Designing an antibody Fv against a DUF2508 family protein

A methionine sits in the middle of a largely helical face of our target, the DUF2508 family protein from Amedibacillus dolichus. Around it lie other hydrophobic side chains, with a histidine to one side and a pair of glutamates to the other.

Here is the target: MLTLSAETKALLQSYEADLRTLDQQLSKVEQLIAQGMEKEELSYMKLHIRYMKEHIQNQRRCCLSML

And here is the antibody Fv we start from: VH: QVQLVQSGAEVKKPGSSVKVSCKASGGTFSSSVISWVRQAPGQGLEWMGGIDLKKGTINYAQKFQGRVTITADESTSTAYMELSSLRSEDTAVYYCARGGPFYFSNALDYWGRGTLVTVSS VL: DIQMTQSPSTLSASVGDRVTITCRASEGIRFSLAWYQQKPGKAPKLLIYKAFLLQSGVPSRFSGSRSGTEFTLTISSLQPDDFATYYCQQDKSTPFTFGGGTKVEIK

In silico complex, binder last:
């Protein structure tokens, strides 16, 4: 079992922070859709947020695979 | 990672022209949208124009009255902005900036460091 | 052209303060609004796009909101790194006009 470097710990923490932010943004988009705002544009925003989440999750998986 | 490297500072006389270059690296140039934004000393940001390299379209702000010409050379991944008939009011830092990889937005996520153009007698 | 009216032009605040900056569009732009931060001698940095989506690497103390054609940038707890000038920009249609800017200064 290897000790995580400070750089690796910081990188993983940044991925976790980004994922939390994206979840908050997704919740906000869903709230706006429920209010009846521009549903088509908001649907594109949901897809964008989900794409970004998958991207960050892949980066995190790659980082973890080196342990 | 995208980098935009701009040409160096220039000192120009009124009535002359300046051509500022913006070399892109670390991304796909041919599908980029490159904007030019200027900032006079102590003043705000002013959008001058842009080139959409995927669509091949160019748009200019009306204020520049045909004085600005934006071009690009895909073989060198370089965009250019030329401003003619320079006046002292054109003294500013000139930025190139690129829209992000997120094609549903025209927001400018990568910026060059800027090129100072000084127009003085 | 779409006019962007940004207020205030200057704002004095202390570390820890909640800071609010407003930008109003002269016509509907839906969510096509970006916020930038600029420090002296530096290029602007994108903070928020599509009115409320945070750019990667931007701290979550920054948030954006929209009410009709009025847009707000909020910093929930101002940090020393946040003293800067902030600009809004509409990016719906060319010319992609900027607001006049808001300088956030140490009180």

Numbering runs sequentially along each chain. Binder residues carry the label VH or VL, and unlabelled residues, such as that methionine, Met45, belong to the target. Every structure and outcome here comes from a computed model of the interface, and none has been confirmed by experiment.

1. We begin in CDR-L1, with isoleucine in place of VL Arg30. The arginine lies against Glu38 and Glu41 and forms a salt bridge with the latter. The variant is predicted to bind far more weakly, so we keep the starting design. No reliable bound arrangement emerges to show us new contacts, but a plausible reading is that this acidic patch suits a long, positive side chain, and isoleucine offers it neither charge nor hydrogen bonds.

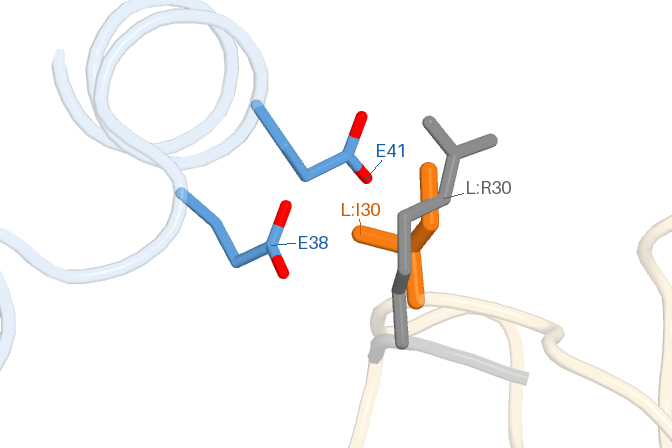
Isoleucine in place of VL Arg30, with the old side chain in gray, the new one in orange and the target's Glu38 and Glu41 in blue. Only one of the repeated predictions is pictured each time, with dashes for its possible hydrogen bonds; the description keeps to bonds found in a majority of the models.

2. Now take isoleucine in place of VH Phe104, in CDR-H3, together with tyrosine in place of VL Phe31, in CDR-L1. The VH ring touches Met45 and His48, while the VL ring sits among Leu32, Glu38, Glu41, Leu42 and Met45. Predicted affinity rises, and both changes are carried forward. VH Ile104 meets Tyr44 and His48, VL Tyr31 keeps the old ring's neighbours and adds a hydrogen bond to Glu38, and VL Leu53 picks up Met45. Tyrosine seems well suited to a spot that is part greasy and part acidic, though we cannot divide the credit between the changes.

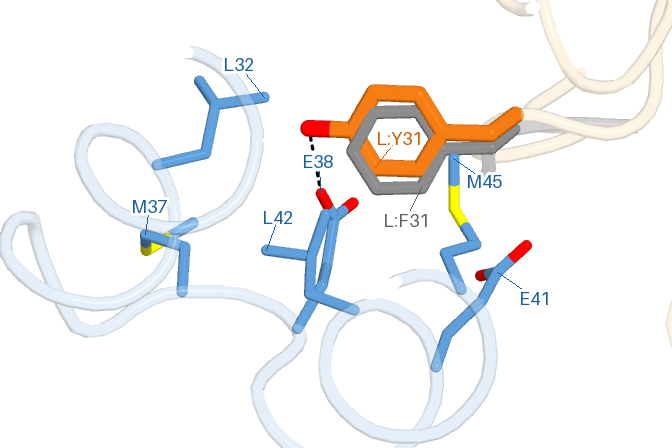
Tyrosine in place of VL Phe31, with the target's Leu32, Met37, Glu38, Glu41, Leu42 and Met45.

3. In CDR-L2 we have valine in place of VL Leu53, which rests against Gln25, Met45 and Ile49. This is expected to be a much weaker binder than the best design so far, and we set it aside. Its position on the target is uncertain. Valine is hydrophobic too, but it is shorter and branches closer to the backbone, so the site probably depends on leucine's particular length and shape.

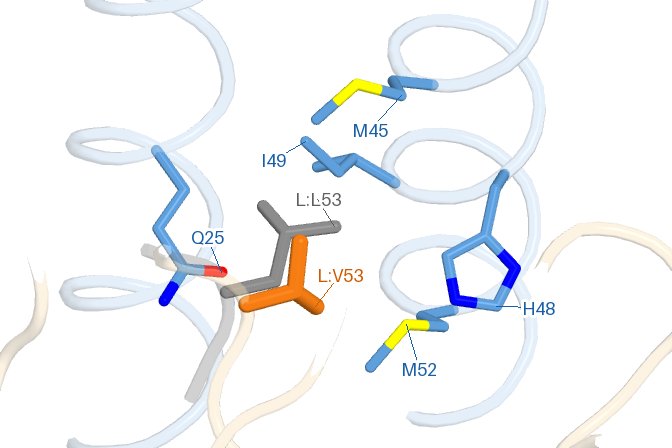
Valine in place of VL Leu53, with the target's Gln25, Met45, His48, Ile49 and Met52.

4. This trial pairs leucine in place of VH Tyr103, a CDR-H3 residue that only grazes Tyr44, with alanine in place of VL Leu53, the neighbour of Gln25, Met45 and Ile49. Predicted affinity falls steeply, and neither change stays. There is no dependable complex to inspect. Alanine would leave still more space unfilled than valine, which could account for the loss, although the VH change may contribute.

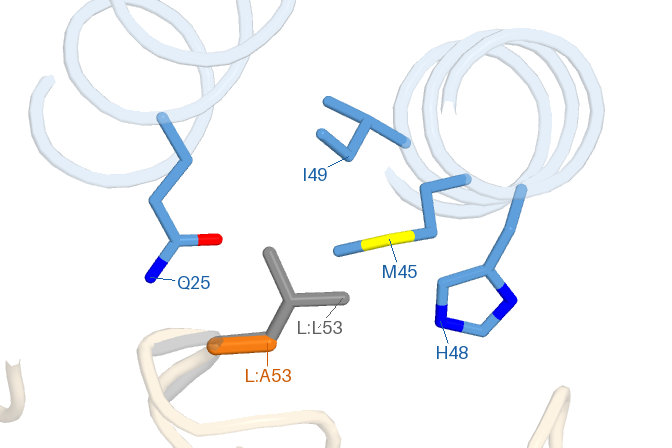
Alanine in place of VL Leu53, overlaid on the earlier design's pose, with the target's Gln25, Met45, His48 and Ile49.

5. Next come leucine in place of VH Phe102 and methionine in place of VL Tyr31. The phenylalanine, in CDR-H3, leans on His48 and Met52, and the tyrosine lies between Leu32, Leu42, Met45 and the glutamates, hydrogen bonding to Glu38. The pair is predicted to bind far more weakly and is dropped. It cannot be placed on the target with confidence. Methionine gives up both a rigid ring and a hydroxyl, but with both rings removed together we cannot say which matters.

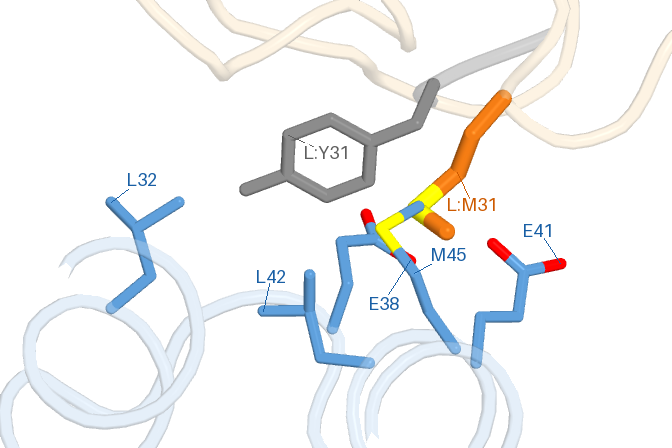
Methionine in place of VL Tyr31, with the target's Leu32, Glu38, Glu41, Leu42 and Met45.

6. Leucine in place of VH Phe102 now comes with leucine in place of VL Tyr49. The phenylalanine touches His48 and Met52, while the tyrosine, a framework residue, lies against His48 and hydrogen bonds to it. We get what is expected to be a much weaker binder, so the best design so far stands. Again the binding geometry is unresolved. His48 would lose its aromatic neighbours and a hydrogen bond, a likely cost, though neither change is isolated.

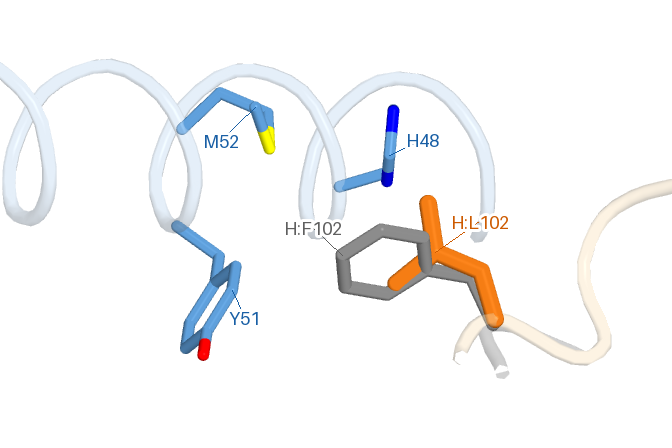
Leucine in place of VH Phe102, overlaid on the earlier design's pose, with the target's His48, Tyr51 and Met52.

7. What about asparagine in place of VH Phe102 on its own, a small polar group where the ring meets His48 and Met52? Predicted affinity is about the same, and the change is not adopted. The asparagine makes no lasting contact, and VH Ile104 loses touch with Tyr44. So this ring appears dispensable. That points toward VL Tyr31 and VL Tyr49 as the costly losses in the previous two trials, with the caution that those had leucine at VH position 102.

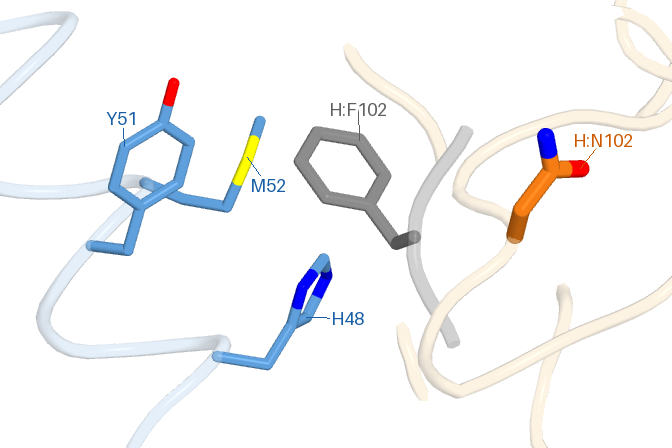
Asparagine in place of VH Phe102, with the target's His48, Tyr51 and Met52.

8. Back in CDR-L2, consider arginine in place of VL Ser56, which just brushes Asp18. This design is predicted to bind more tightly and becomes the best design so far. The arginine forms a salt bridge with Asp18, lies against the target's Ile56 and hydrogen bonds to Gln59. The likely reason is reach combined with charge: its long side chain spans a gap that serine cannot, and brings a positive group to a carboxylate.

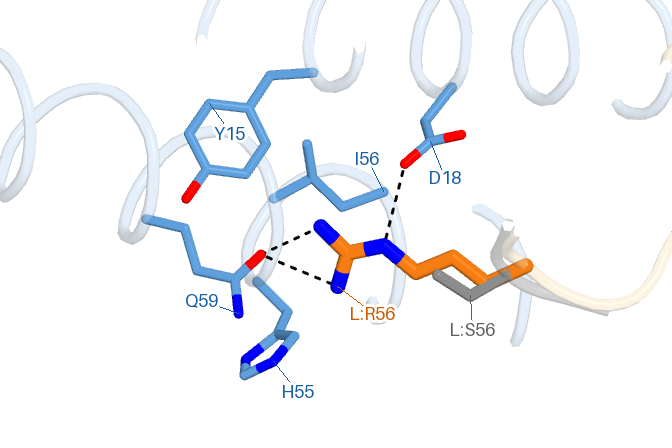
Arginine in place of VL Ser56, with the target's Tyr15, Asp18, His55, Ile56 and Gln59.

9. Here we have tyrosine in place of VH Ile104, which now touches Tyr44, Met45 and His48, and tryptophan in place of VL Phe52, a CDR-L2 ring set against Lys28, Val29, Leu32 and Met45. Predicted affinity hardly moves, and we keep neither. The tryptophan holds those neighbours and adds Gln25, while the tyrosine retains only Tyr44. Meanwhile VL Tyr31 loses Leu32, and the backbone of VL Gly64 loses its hydrogen bond to Lys28. The extra bulk may gain contact in one place at the expense of others.

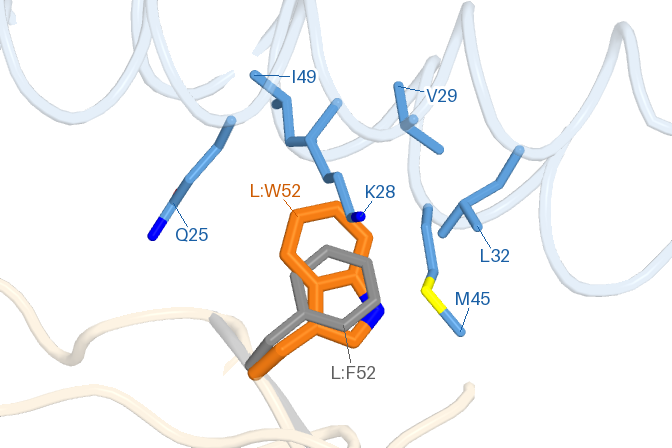
Tryptophan in place of VL Phe52, with the target's Gln25, Lys28, Val29, Leu32, Met45 and Ile49.

10. We turn to valine in place of VH Phe102, whose ring has no consistent contact with the target in the best design so far. The variant is predicted to bind about as tightly and is not taken forward. Valine does rest against His48, so a new contact need not bring a gain. As with asparagine, the position seems to contribute little.

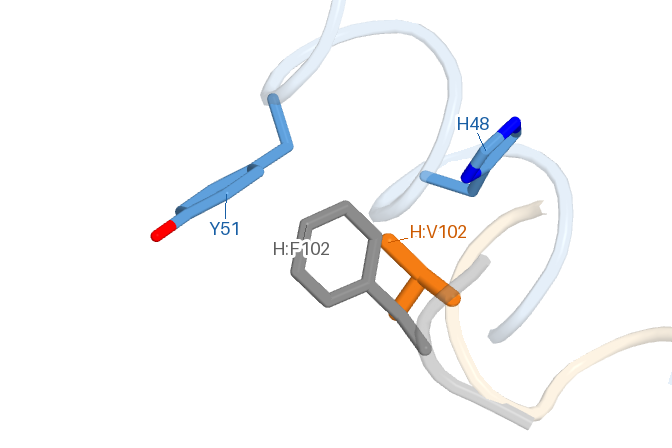
Valine in place of VH Phe102, with the target's His48 and Tyr51.

11. This trial combines serine in place of VL Arg56 with tyrosine in place of VL Lys92. The arginine engages the target's Asp18, Ile56 and Gln59, and the lysine, in CDR-L3, has no regular partner on the target. The result is expected to be a weaker binder, and we leave it behind. Serine only skims Asp18, the new tyrosine finds no stable contact, and VL Tyr31 loses its hydrogen bond to Glu38. Since trial 8 tests the arginine alone, its removal is the likeliest cause.

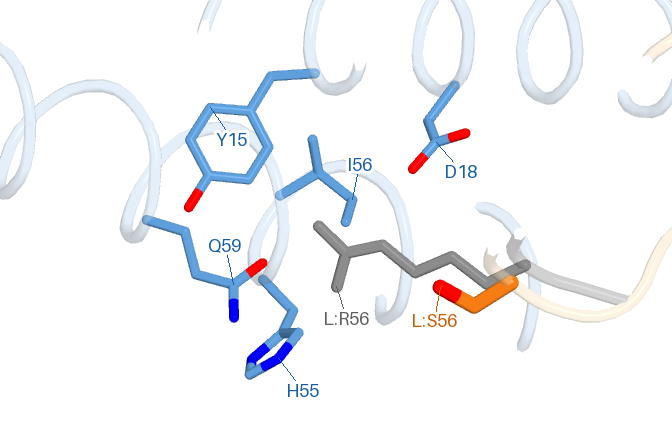
Serine in place of VL Arg56, with the target's Tyr15, Asp18, His55, Ile56 and Gln59.

12. Over in CDR-H1 we have aspartate in place of VH Ser31, which makes no sustained contact with the target. Predicted affinity is essentially unchanged, and the serine stays. The aspartate finds no partner either, so its charge is presumably too far away to matter.

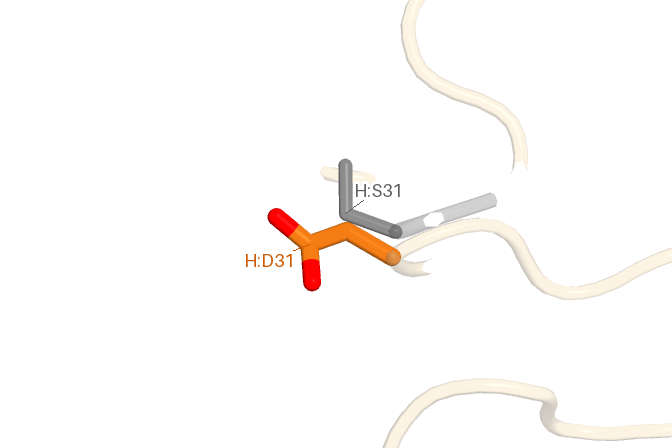
Aspartate in place of VH Ser31, with no target residue near enough to be drawn.

13. Now valine in place of VH Phe102 joins tyrosine in place of VL Leu53. The phenylalanine has no settled contact, and the leucine sits against Gln25, Met45 and Ile49. Predicted affinity falls sharply, and the pair is discarded. No trustworthy complex emerges, but the valine alone makes little difference, so suspicion falls on the tyrosine. A large ring with a polar tip apparently fits leucine's space poorly, much as the shorter side chains do.

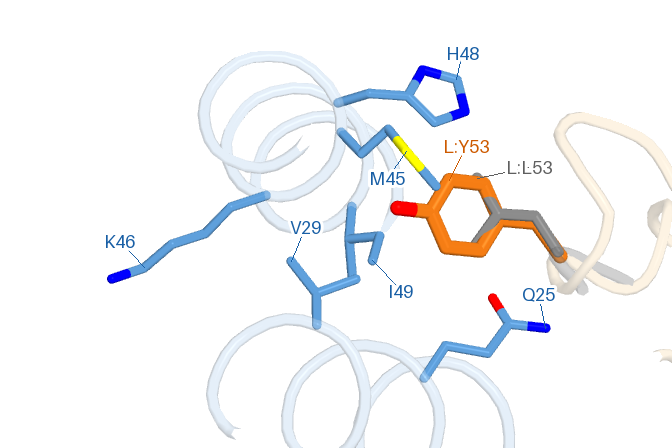
Tyrosine in place of VL Leu53, overlaid on the earlier design's pose, with the target's Gln25, Val29, Met45, Lys46, His48 and Ile49.

14. The same valine in place of VH Phe102, a ring without a firm contact, comes with leucine in place of VL Tyr31, which touches Leu32, Glu38, Glu41, Leu42 and Met45. This variant is predicted to bind more weakly and is not kept. The valine meets His48. The leucine retains Glu41, Leu42 and Met45 and makes a backbone hydrogen bond to Glu41, but loses Leu32 and Glu38, including the hydrogen bond there. VL Phe52 also slips off Val29. Elsewhere, VL Arg30 gains a salt bridge with Glu38, VL Lys50 settles against Glu41 and VL Arg56 against Asp18. These gains seem unable to replace the tyrosine's ring and hydroxyl.

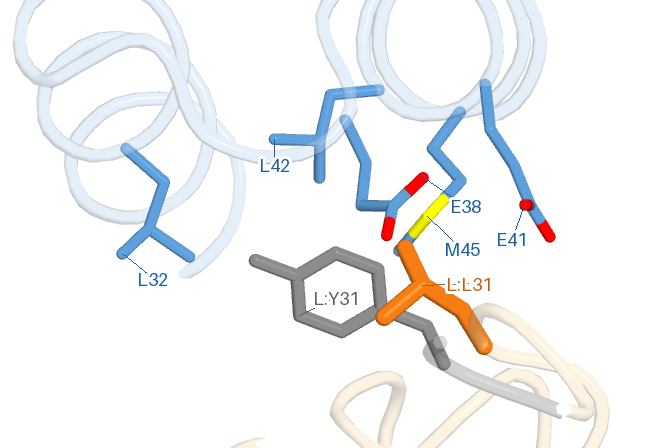
Leucine in place of VL Tyr31, with the target's Leu32, Glu38, Glu41, Leu42 and Met45.

15. Take tryptophan in place of VL Tyr31, along with histidine in place of VL Leu53. Both old residues touch Met45, the tyrosine from beside Leu32, Leu42 and the glutamates, the leucine from beside Gln25 and Ile49. The design is expected to be a far weaker binder, and neither change is retained. How it would sit on the target is unclear. Tryptophan may crowd its site, and histidine brings a polar ring against hydrophobic side chains, so either or both could be responsible.

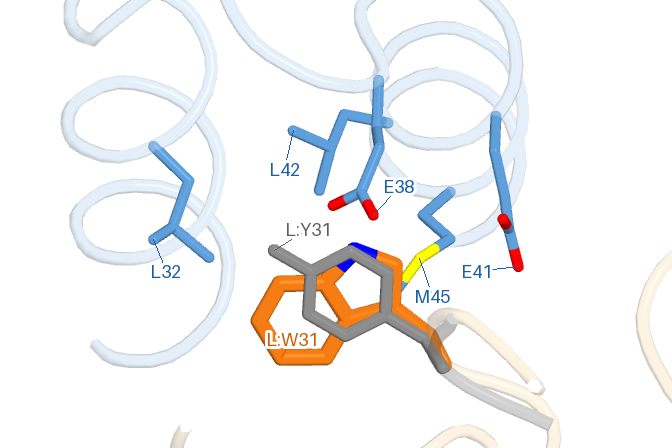
Tryptophan in place of VL Tyr31, overlaid on the earlier design's pose, with the target's Leu32, Glu38, Glu41, Leu42 and Met45.

The best design overall is the one from trial 8, with isoleucine in place of VH Phe104, tyrosine in place of VL Phe31 and arginine in place of VL Ser56. It is predicted to bind far more tightly than the starting design, and its interface is modelled with moderate confidence.

Here is its sequence: VH: QVQLVQSGAEVKKPGSSVKVSCKASGGTFSSSVISWVRQAPGQGLEWMGGIDLKKGTINYAQKFQGRVTITADESTSTAYMELSSLRSEDTAVYYCARGGPFYISNALDYWGRGTLVTVSS VL: DIQMTQSPSTLSASVGDRVTITCRASEGIRYSLAWYQQKPGKAPKLLIYKAFLLQRGVPSRFSGSRSGTEFTLTISSLQPDDFATYYCQQDKSTPFTFGGGTKVEIK

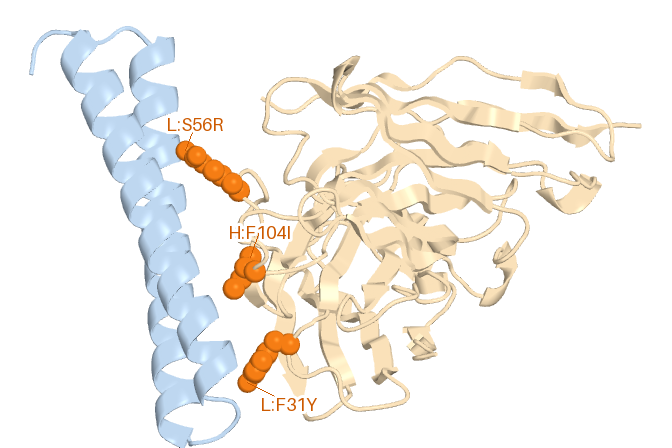
The whole final complex, with the target in pale blue, the binder in pale orange and the side chains that differ from the start as orange spheres.

So what does this target want? The predictions favor an interface carried mostly by VL, with Met45 enclosed by leucine at VL 53, an aromatic ring at VL 52 and another at VL 31, where tyrosine can also hydrogen bond to Glu38. Beside that core, the favored design meets His48 with VL Tyr49 and VH Ile104. Around it, the predictions favor positive side chains facing the acidic residues: VL Arg56 at Asp18 and VL Arg30 beside the glutamates, each supported by a single change, along with the untested salt bridges from VL Lys50 to Glu41 and VL Arg66 to Glu38.

They argue against removing the arginine at VL 30 or VL 56, and against a shorter side chain or a polar ring at VL 53. From paired changes only, they also argue against giving up the ring at VL 31 or VL 49. The changes tried at VH 102 and VH 31, and the added bulk at VL 52 and VH 104 together, bring no predicted gain.